Side-chain swaps in a minibinder against an RHS repeat domain-containing protein

Target sequence (possibly a single domain of the protein): MSDSSTLKYSYNKFGQLSAIHLQQANSTAVELAALSYDSQGNIQTLQFGNDITLTQKFDVFNRLTQQQLTHPAQALFDTCTYNYDSVNQLIARKEEGVSSHNINFEYNSLGQLIQQNLVSSENKKPRNTSGIVLVTLLANQKFKIMI

Starting binder sequence: MEVKLTPEELEEFKRLQSAIEERLDRAYEKYERGEELSDEEVRELIRLMMELFEWAARRGRRAEEEERRR

In silico complex, binder last:
Amino acid sequence: MSDSSTLKYSYNKFGQLSAIHLQQANSTAVELAALSYDSQGNIQTLQFGNDITLTQKFDVFNRLTQQQLTHPAQALFDTCTYNYDSVNQLIARKEEGVSSHNINFEYNSLGQLIQQNLVSSENKKPRNTSGIVLVTLLANQKFKIMI
Amino acid sequence: MEVKLTPEELEEFKRLQSAIEERLDRAYEKYERGEELSDEEVRELIRLMMELFEWAARRGRRAEEEERRR
């Protein structure tokens, strides 16, 4: 019986990495990651072996403007939206999902952070920080078993 | 393309996977008790998952570079 393990790399028609699989001896290969890309070549989706999917959006200046974590078995989604000023400093982060809040950041002329304001949105649940925790917990029972 | 892992590479993969599993076990225990993970705990779990993916991706890029030098 072989102890060897092999990583298998798949590429799309543009030569970009589209999947990584782990192959052990006489076992069915297990998908570790699956990827898709936007028109600028940034990773648009990354699906992990536990089916958690990170989805990202970038603006025309290639700055991250949105991240979303999802899982097919759970309806809960977390979405983070990011806004920047003209010198690429992050000035707002908006989190939406099971709970929602918005954080504003202010900077001085030297680029130093001088203020951070949390603005809670309506319908925030006090003890629920993020739906991604629940999705991650449920999905990672599968990820743990895979090894 | 395929890359056969050396014993050293397989041990590194196992170390990363074990770190993820350890945190998942703790997260699952907290979830069963109705407790919430901190923002830092969630970020660390995601960071480790990304680290494992990036490790595997780098290994593939290194193998491509080595093959092109022949």

All structures and effects on binding described here are computational predictions, not measurements.

1. In the model, L5Y+E64L appears to leave the binder far worse at binding, with no reliable placement on the target. In the parent (the best design so far), L5 follows the opening strand, pairs its backbone with target S5 and rests against S5 and L7. E64, in helix 2, hydrogen-bonds to target Y11. Tyrosine may crowd the first site, and leucine cannot make the second bond.

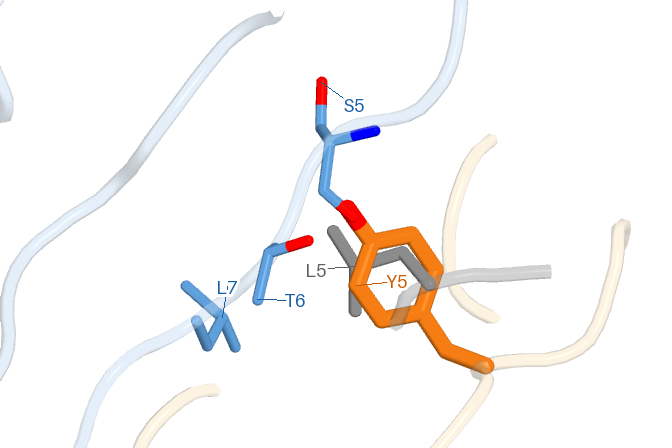
L5Y on the parent's pose beside target S5, T6 and L7, with the old side chain gray, the new one orange and target residues blue. Throughout, dashed lines are the polar contacts of just the one model drawn; a bond that most other predictions lack is treated as absent in the text.

2. For the L10P+L24Q+A56E mutant, predicted binding strength shrinks sharply, and the binder docks differently. A56 in helix 2 gives up its packing on target I20 and its backbone hydrogen bond to Y9, while neither P10 nor Q24 finds a firm partner. A charge at a nonpolar site and a proline in helix 1 are both plausible causes.

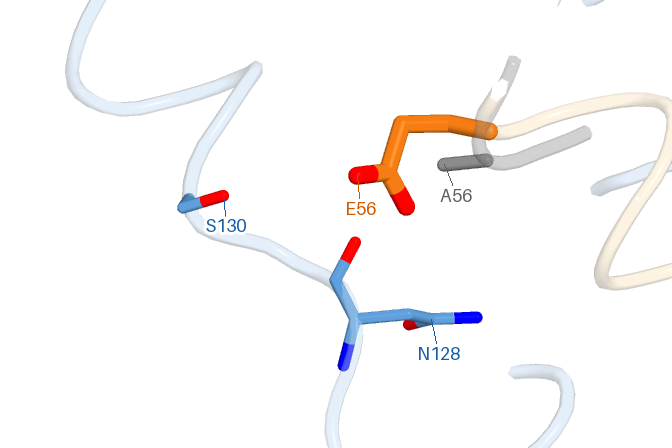
A56E near target N128 and S130, with the parent laid onto the new pose.

3. When L24N+D39R is introduced, predicted binding is improved, and this mutant becomes the parent. Both positions previously only grazed the target. In a shifted pose, N24 in helix 1 hydrogen-bonds to target H71, while R39 in helix 2 forms a salt bridge with target D78 and a hydrogen bond to S130. Binder Y28 and Y31 also settle against the target's H71–A73 stretch. Arginine plausibly suits this acidic neighborhood better than aspartate, though the swaps are not tested separately.

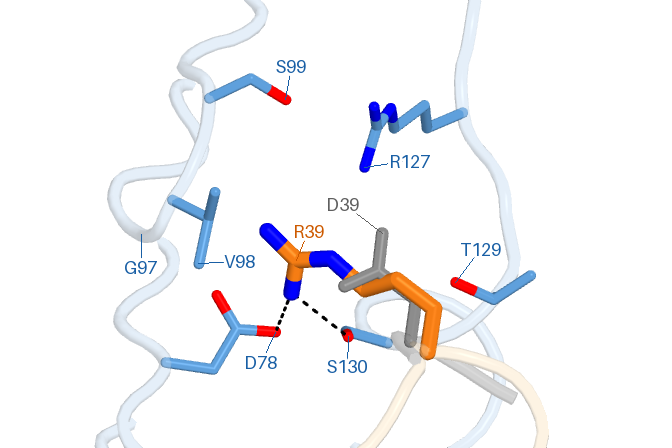
D39R near target D78, V98 and S130, with the parent laid onto the new pose.

4. M1L+Y28F+M49N appears to leave the modelled binder no better or worse, and is not kept. L1 preserves the backbone pairing and packing with target Y9, and F28 still lies on target H71 and A73, adding P72. N49 in helix 2 stays on target F48 and trades packing on N50 and I52 for a hydrogen bond to N50. Binder R39 loses its bridge to target D78.

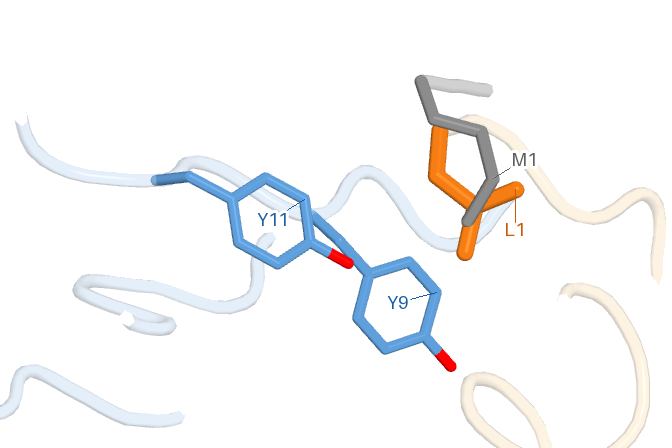
M1L beside target Y9 and Y11.

5. For M1G+E2D+A56G, computed binding strength falls steeply. D2 keeps its contacts with target T6 and K8, but G1 no longer pairs with target Y9, and G56 loses the packing on target I20. Glycine removes nonpolar surface and may loosen both strand and helix.

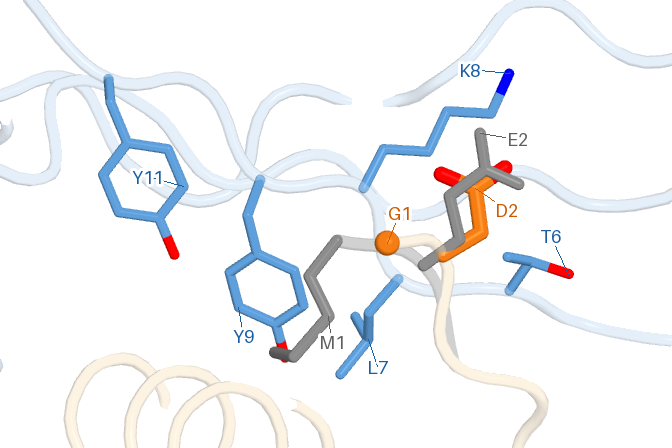
M1G and E2D along target T6 to Y9 and Y11.

6. With L5Y+M50L+F53L in the parent, predicted binding is greatly weakened and no dependable pose emerges. Besides altering L5, the swaps replace M50, which lies on target F48 and L137, and F53, which fills a hydrophobic patch of target I20, A33, L35 and L46. Leucine may be too small for that patch, but L5Y is also shared with mutant 1.

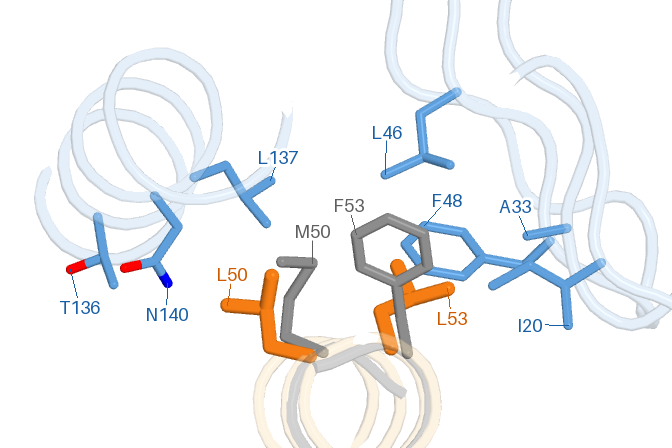
M50L and F53L on the parent's pose near target I20, A33, L46 and F48.

7. In the model, M1L+K14Y+I46H appears to make a better binder, and all three swaps are carried forward. L1 retains the contacts with target Y9, and H46 lies on target L69 as isoleucine did. K14 in helix 1 had no stable partner, whereas Y14 hydrogen-bonds to target Q24. That bond is a plausible contributor, as is new packing between binder V42 and target D78.

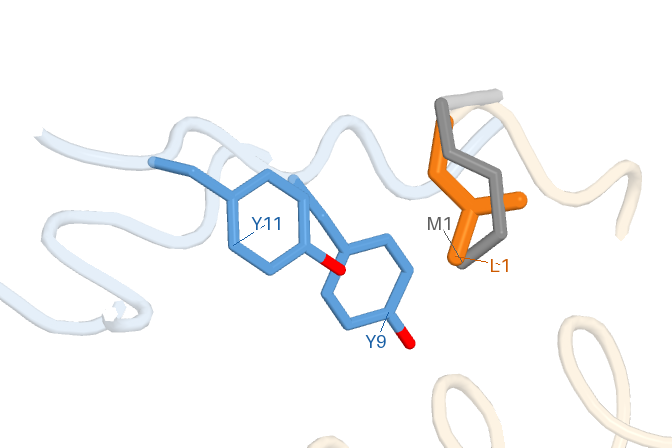
M1L next to target Y9 and Y11.

8. For Y28V+S38F+E54F, predicted binding strength persists, and the parent stays. V28 loses the ring's packing on target H71 and A73, and neither new phenylalanine engages the target. Binder L37 and V42 leave target F77, while binder Y31 gains target A75. The contacts do not explain why these losses cost so little.

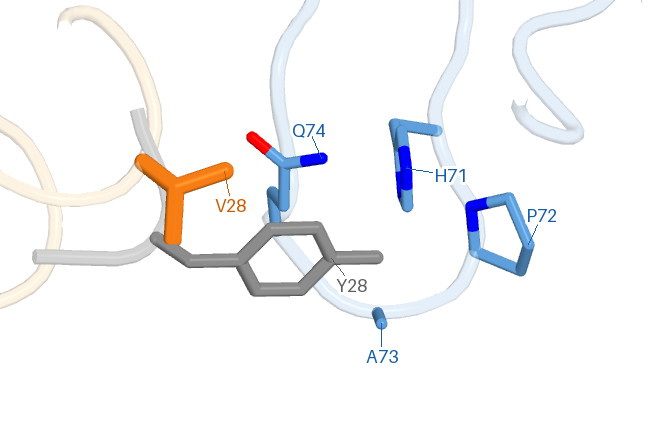
Y28V facing target H71 to Q74.

9. When E2D+I20Q+N24T is introduced, modelled binding is essentially unchanged, so it is not adopted. D2 forms a salt bridge with target K8. In helix 1, Q20 and T24 both hydrogen-bond to target N50, and binder Y28 bonds to target H71 in place of N24. These polar gains may offset lost packing on target A73 and F77.

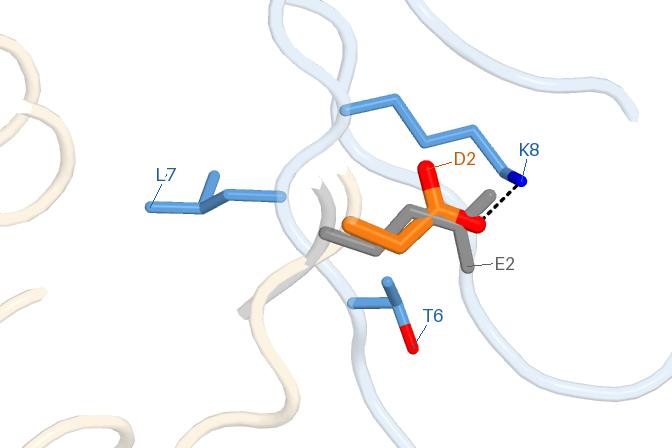
E2D beside target T6, L7 and K8.

10. K4D+N24V+E54D appears to leave the binder worse in the model. D4 gains a hydrogen bond to target T6, and position 54 remains unengaged. V24 cannot hydrogen-bond to target H71 and only brushes N50 and I52. Since similarly sized threonine is tolerated in mutant 9, a small polar group may matter here.

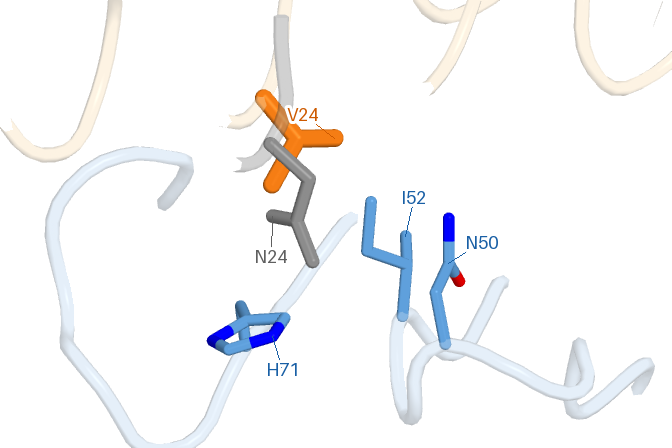
N24V near target N50, I52 and H71.

11. For L5Q+Y28L, predicted binding strength drops sharply, and the binder cannot be placed with confidence. Y28 packed on target H71 and A73, but its ring is dispensable in mutant 8. Suspicion therefore falls on Q5, which replaces the leucine against target L7 with a polar side chain.

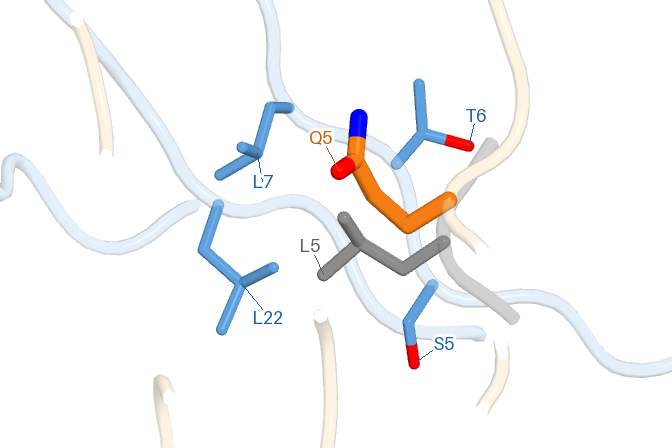
L5Q on the parent's pose near target S5, L7 and L22.

12. With E2Q+V3P+R39Y, computed binding is greatly weakened and the pose shifts. V3 paired its backbone with target L7, and proline lacks the amide hydrogen such pairing uses. Binder L1 also leaves target Y9, where Q2 now packs, suggesting a disrupted strand. Y39 hydrogen-bonds to target E95 and packs on H101, but gives up the salt bridge that R39 makes with E95 in this parent.

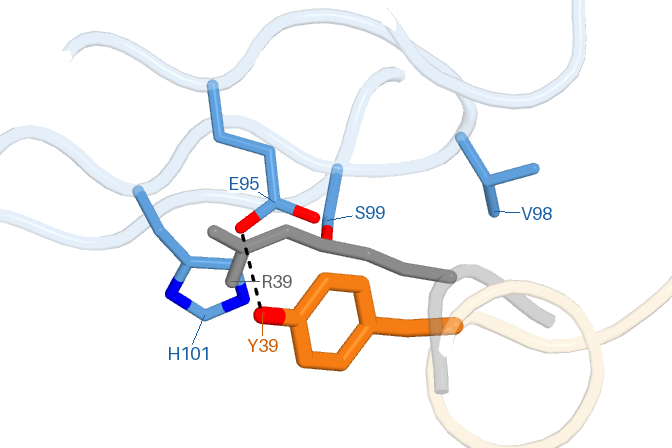
R39Y near target E95 and H101, with the parent laid onto the new pose.

13. In the model, L5I+F13M+F53L appears to make the binder worse. I5 keeps the contacts with target S5 and L7, and M13 in helix 1 stays on target L22 while exchanging L32 for L7. L53 retains only target L46, losing I20, A33 and L35. An underfilled hydrophobic patch is the likeliest explanation.

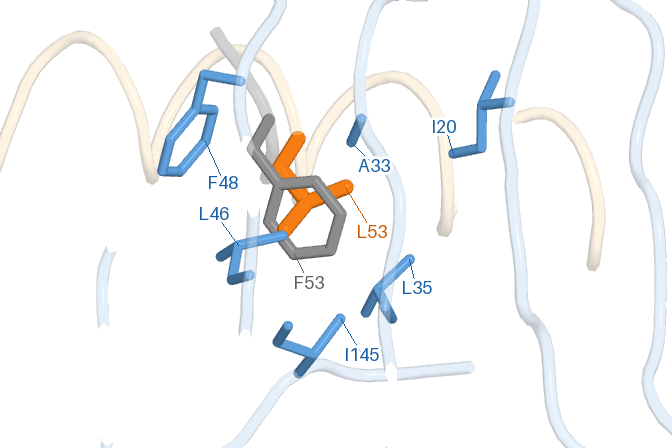
F53L beside target I20, A33, L35 and L46.

14. For Y28W+Y31I, predicted binding strength holds, and the parent is retained. W28 keeps target H71 but not A73. I31 loses the tyrosine's packing on target H71, A73 and Q74 and its hydrogen bond to Q74, while binder N24 switches to target N50. This end of helix 1 again seems forgiving.

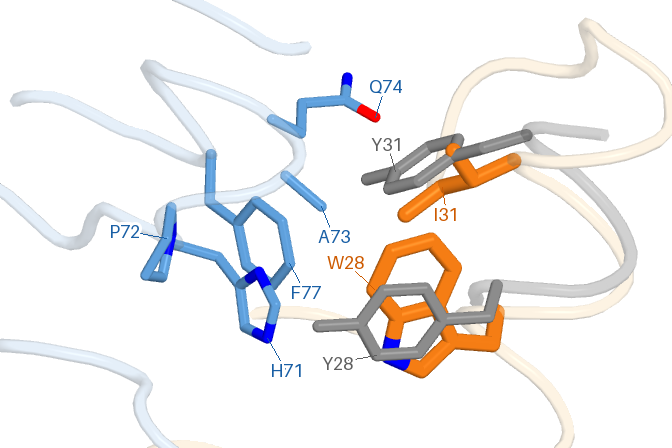
Y28W and Y31I near target H71 to Q74 and F77.

15. When L1K+L45V is introduced, modelled binding is much weaker. K1 keeps the backbone bond to target Y9 but no longer packs on it, and the shorter V45 in helix 2 loses target I52. Binder N24 and Y28 also detach from target H71. Either lost nonpolar contact could be responsible.

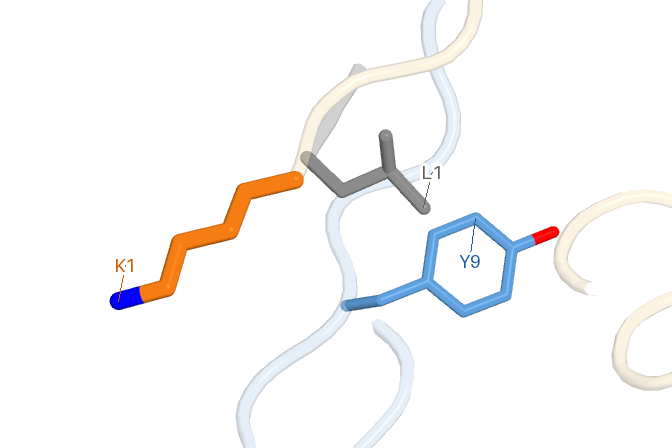
L1K beside target Y9, with the parent laid onto the new pose.

16. L1K+L5D+E54D appears to leave the modelled binder far worse, without a trustworthy pose. Position 54 had no steady partner, but L1 and L5 packed on target Y9 and L7. Charges at both sites probably undermine the strand's hydrophobic support.

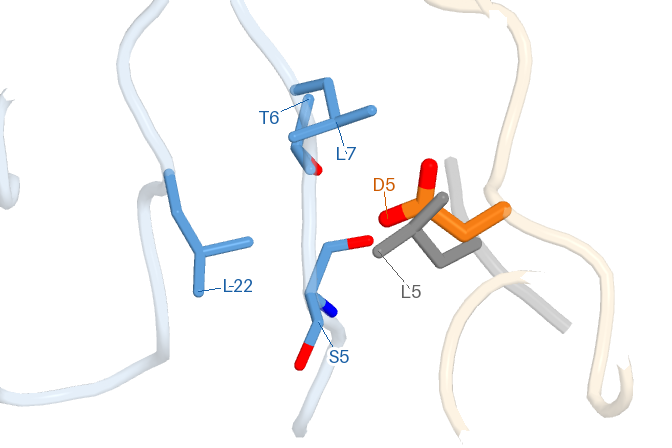
L5D on the parent's pose near target S5, L7 and L22.

17. For E36K+V42Y+M49N, predicted binding strength grows, and the mutant becomes the parent. Y42 in helix 2 keeps valine's contacts with target F77 and D78, reaches V98 and hydrogen-bonds to D78. N49 stays on target F48, trading I52 for a hydrogen bond to N50. K36, in the loop between the helices, only skims target Q74, though binder A27 and L37 gain backbone hydrogen bonds to it. Tyrosine's reach and hydroxyl make it a plausible, unproven contributor.

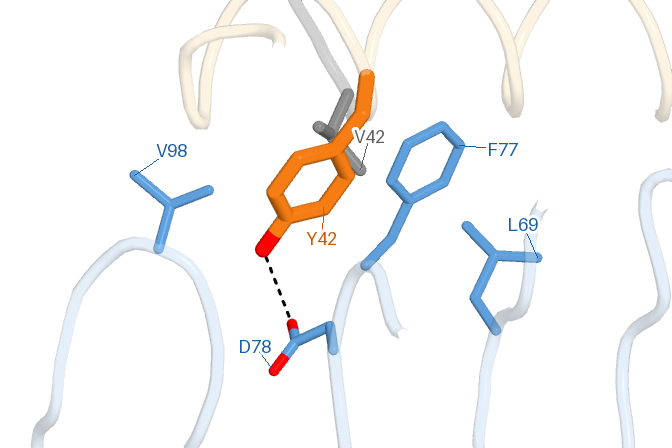
V42Y among target L69, F77, D78 and V98.

18. With R43Y+A56Y, computed binding is greatly weakened. Previously unengaged, position 43 now hydrogen-bonds to target R93 and E95, and Y56 adds target L7 and L32 to alanine's contacts. However, binder F53 loses target I20, and packing by binder N24 and A27 is lost too. The large ring at 56 may displace its neighbors despite making more contact itself.

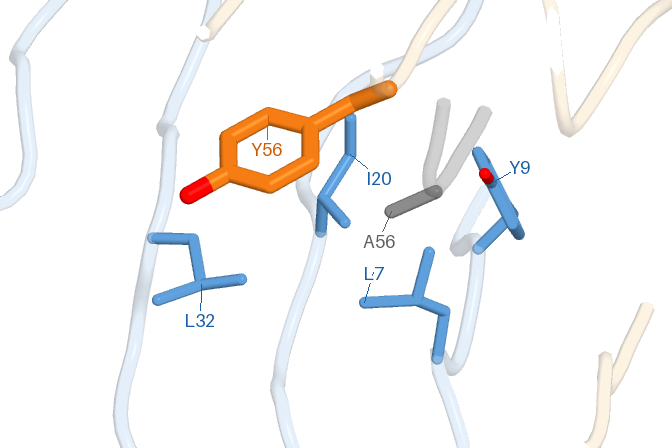
A56Y among target L7, Y9, I20 and L32.

19. In the model, L5K+K30E+M50G appears to make a far worse binder, with no convincing pose. K30 only grazed target Q74. Lysine puts a charge where L5 packed on target S5 and L7, and glycine removes the M50 side chain from target F48 and I147. Either loss could unseat the binder.

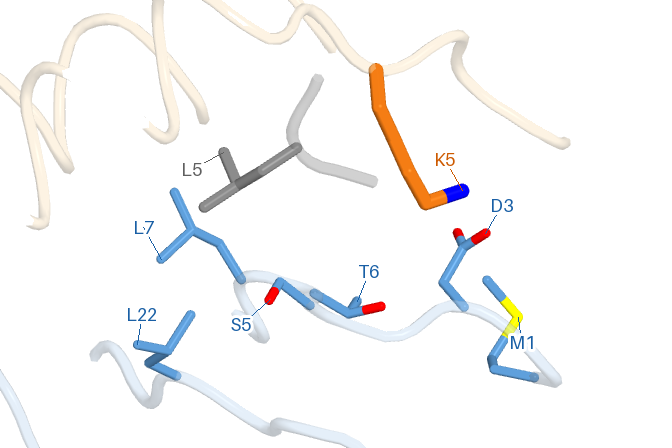
L5K on the parent's pose near target S5, L7 and L22.

The best design is mutant 17, which carries M1L+K14Y+L24N+E36K+D39R+V42Y+I46H+M49N. It has a confidently modelled interface and is predicted to bind far better than the start.

Final binder sequence: LEVKLTPEELEEFYRLQSAIEERNDRAYEKYERGEKLSREEYRELHRLNMELFEWAARRGRRAEEEERRR

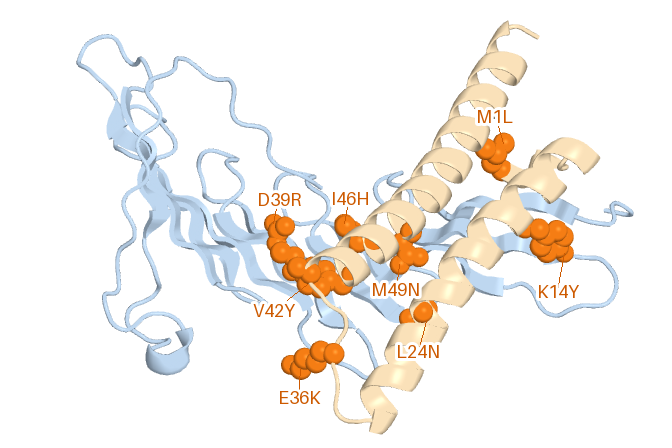
The final complex, with the target pale blue, the binder pale orange and side chains that differ from the start as orange spheres.

The predictions favor a binder whose opening residues pair as a strand with target S5 to Y9, supported by nonpolar side chains at positions 1, 3 and 5. Leucine suits position 5, where isoleucine preserves the contacts but every mutant with tyrosine, glutamine, aspartate or lysine loses a reliable pose. On the target's hydrophobic face, they favor binder F53 over target I20, A33, L35 and L46, a small A56 beside it, and nonpolar F13, L45 and M50 against target L22, I52 and F48, respectively.

Around this core, the favored side chains offer polar bonds: Y14 to target Q24, a small polar residue at 24 to target H71 or N50, R39 to target D78 or E95, and Y42 to target D78. Binder positions 28 and 31 tolerate change. The predictions argue against proline or glycine in the strand, charge at positions 1 and 5, a smaller residue at 53, and glycine, glutamate or tyrosine at 56. Because every mutant combines swaps, these single-position preferences remain inferences.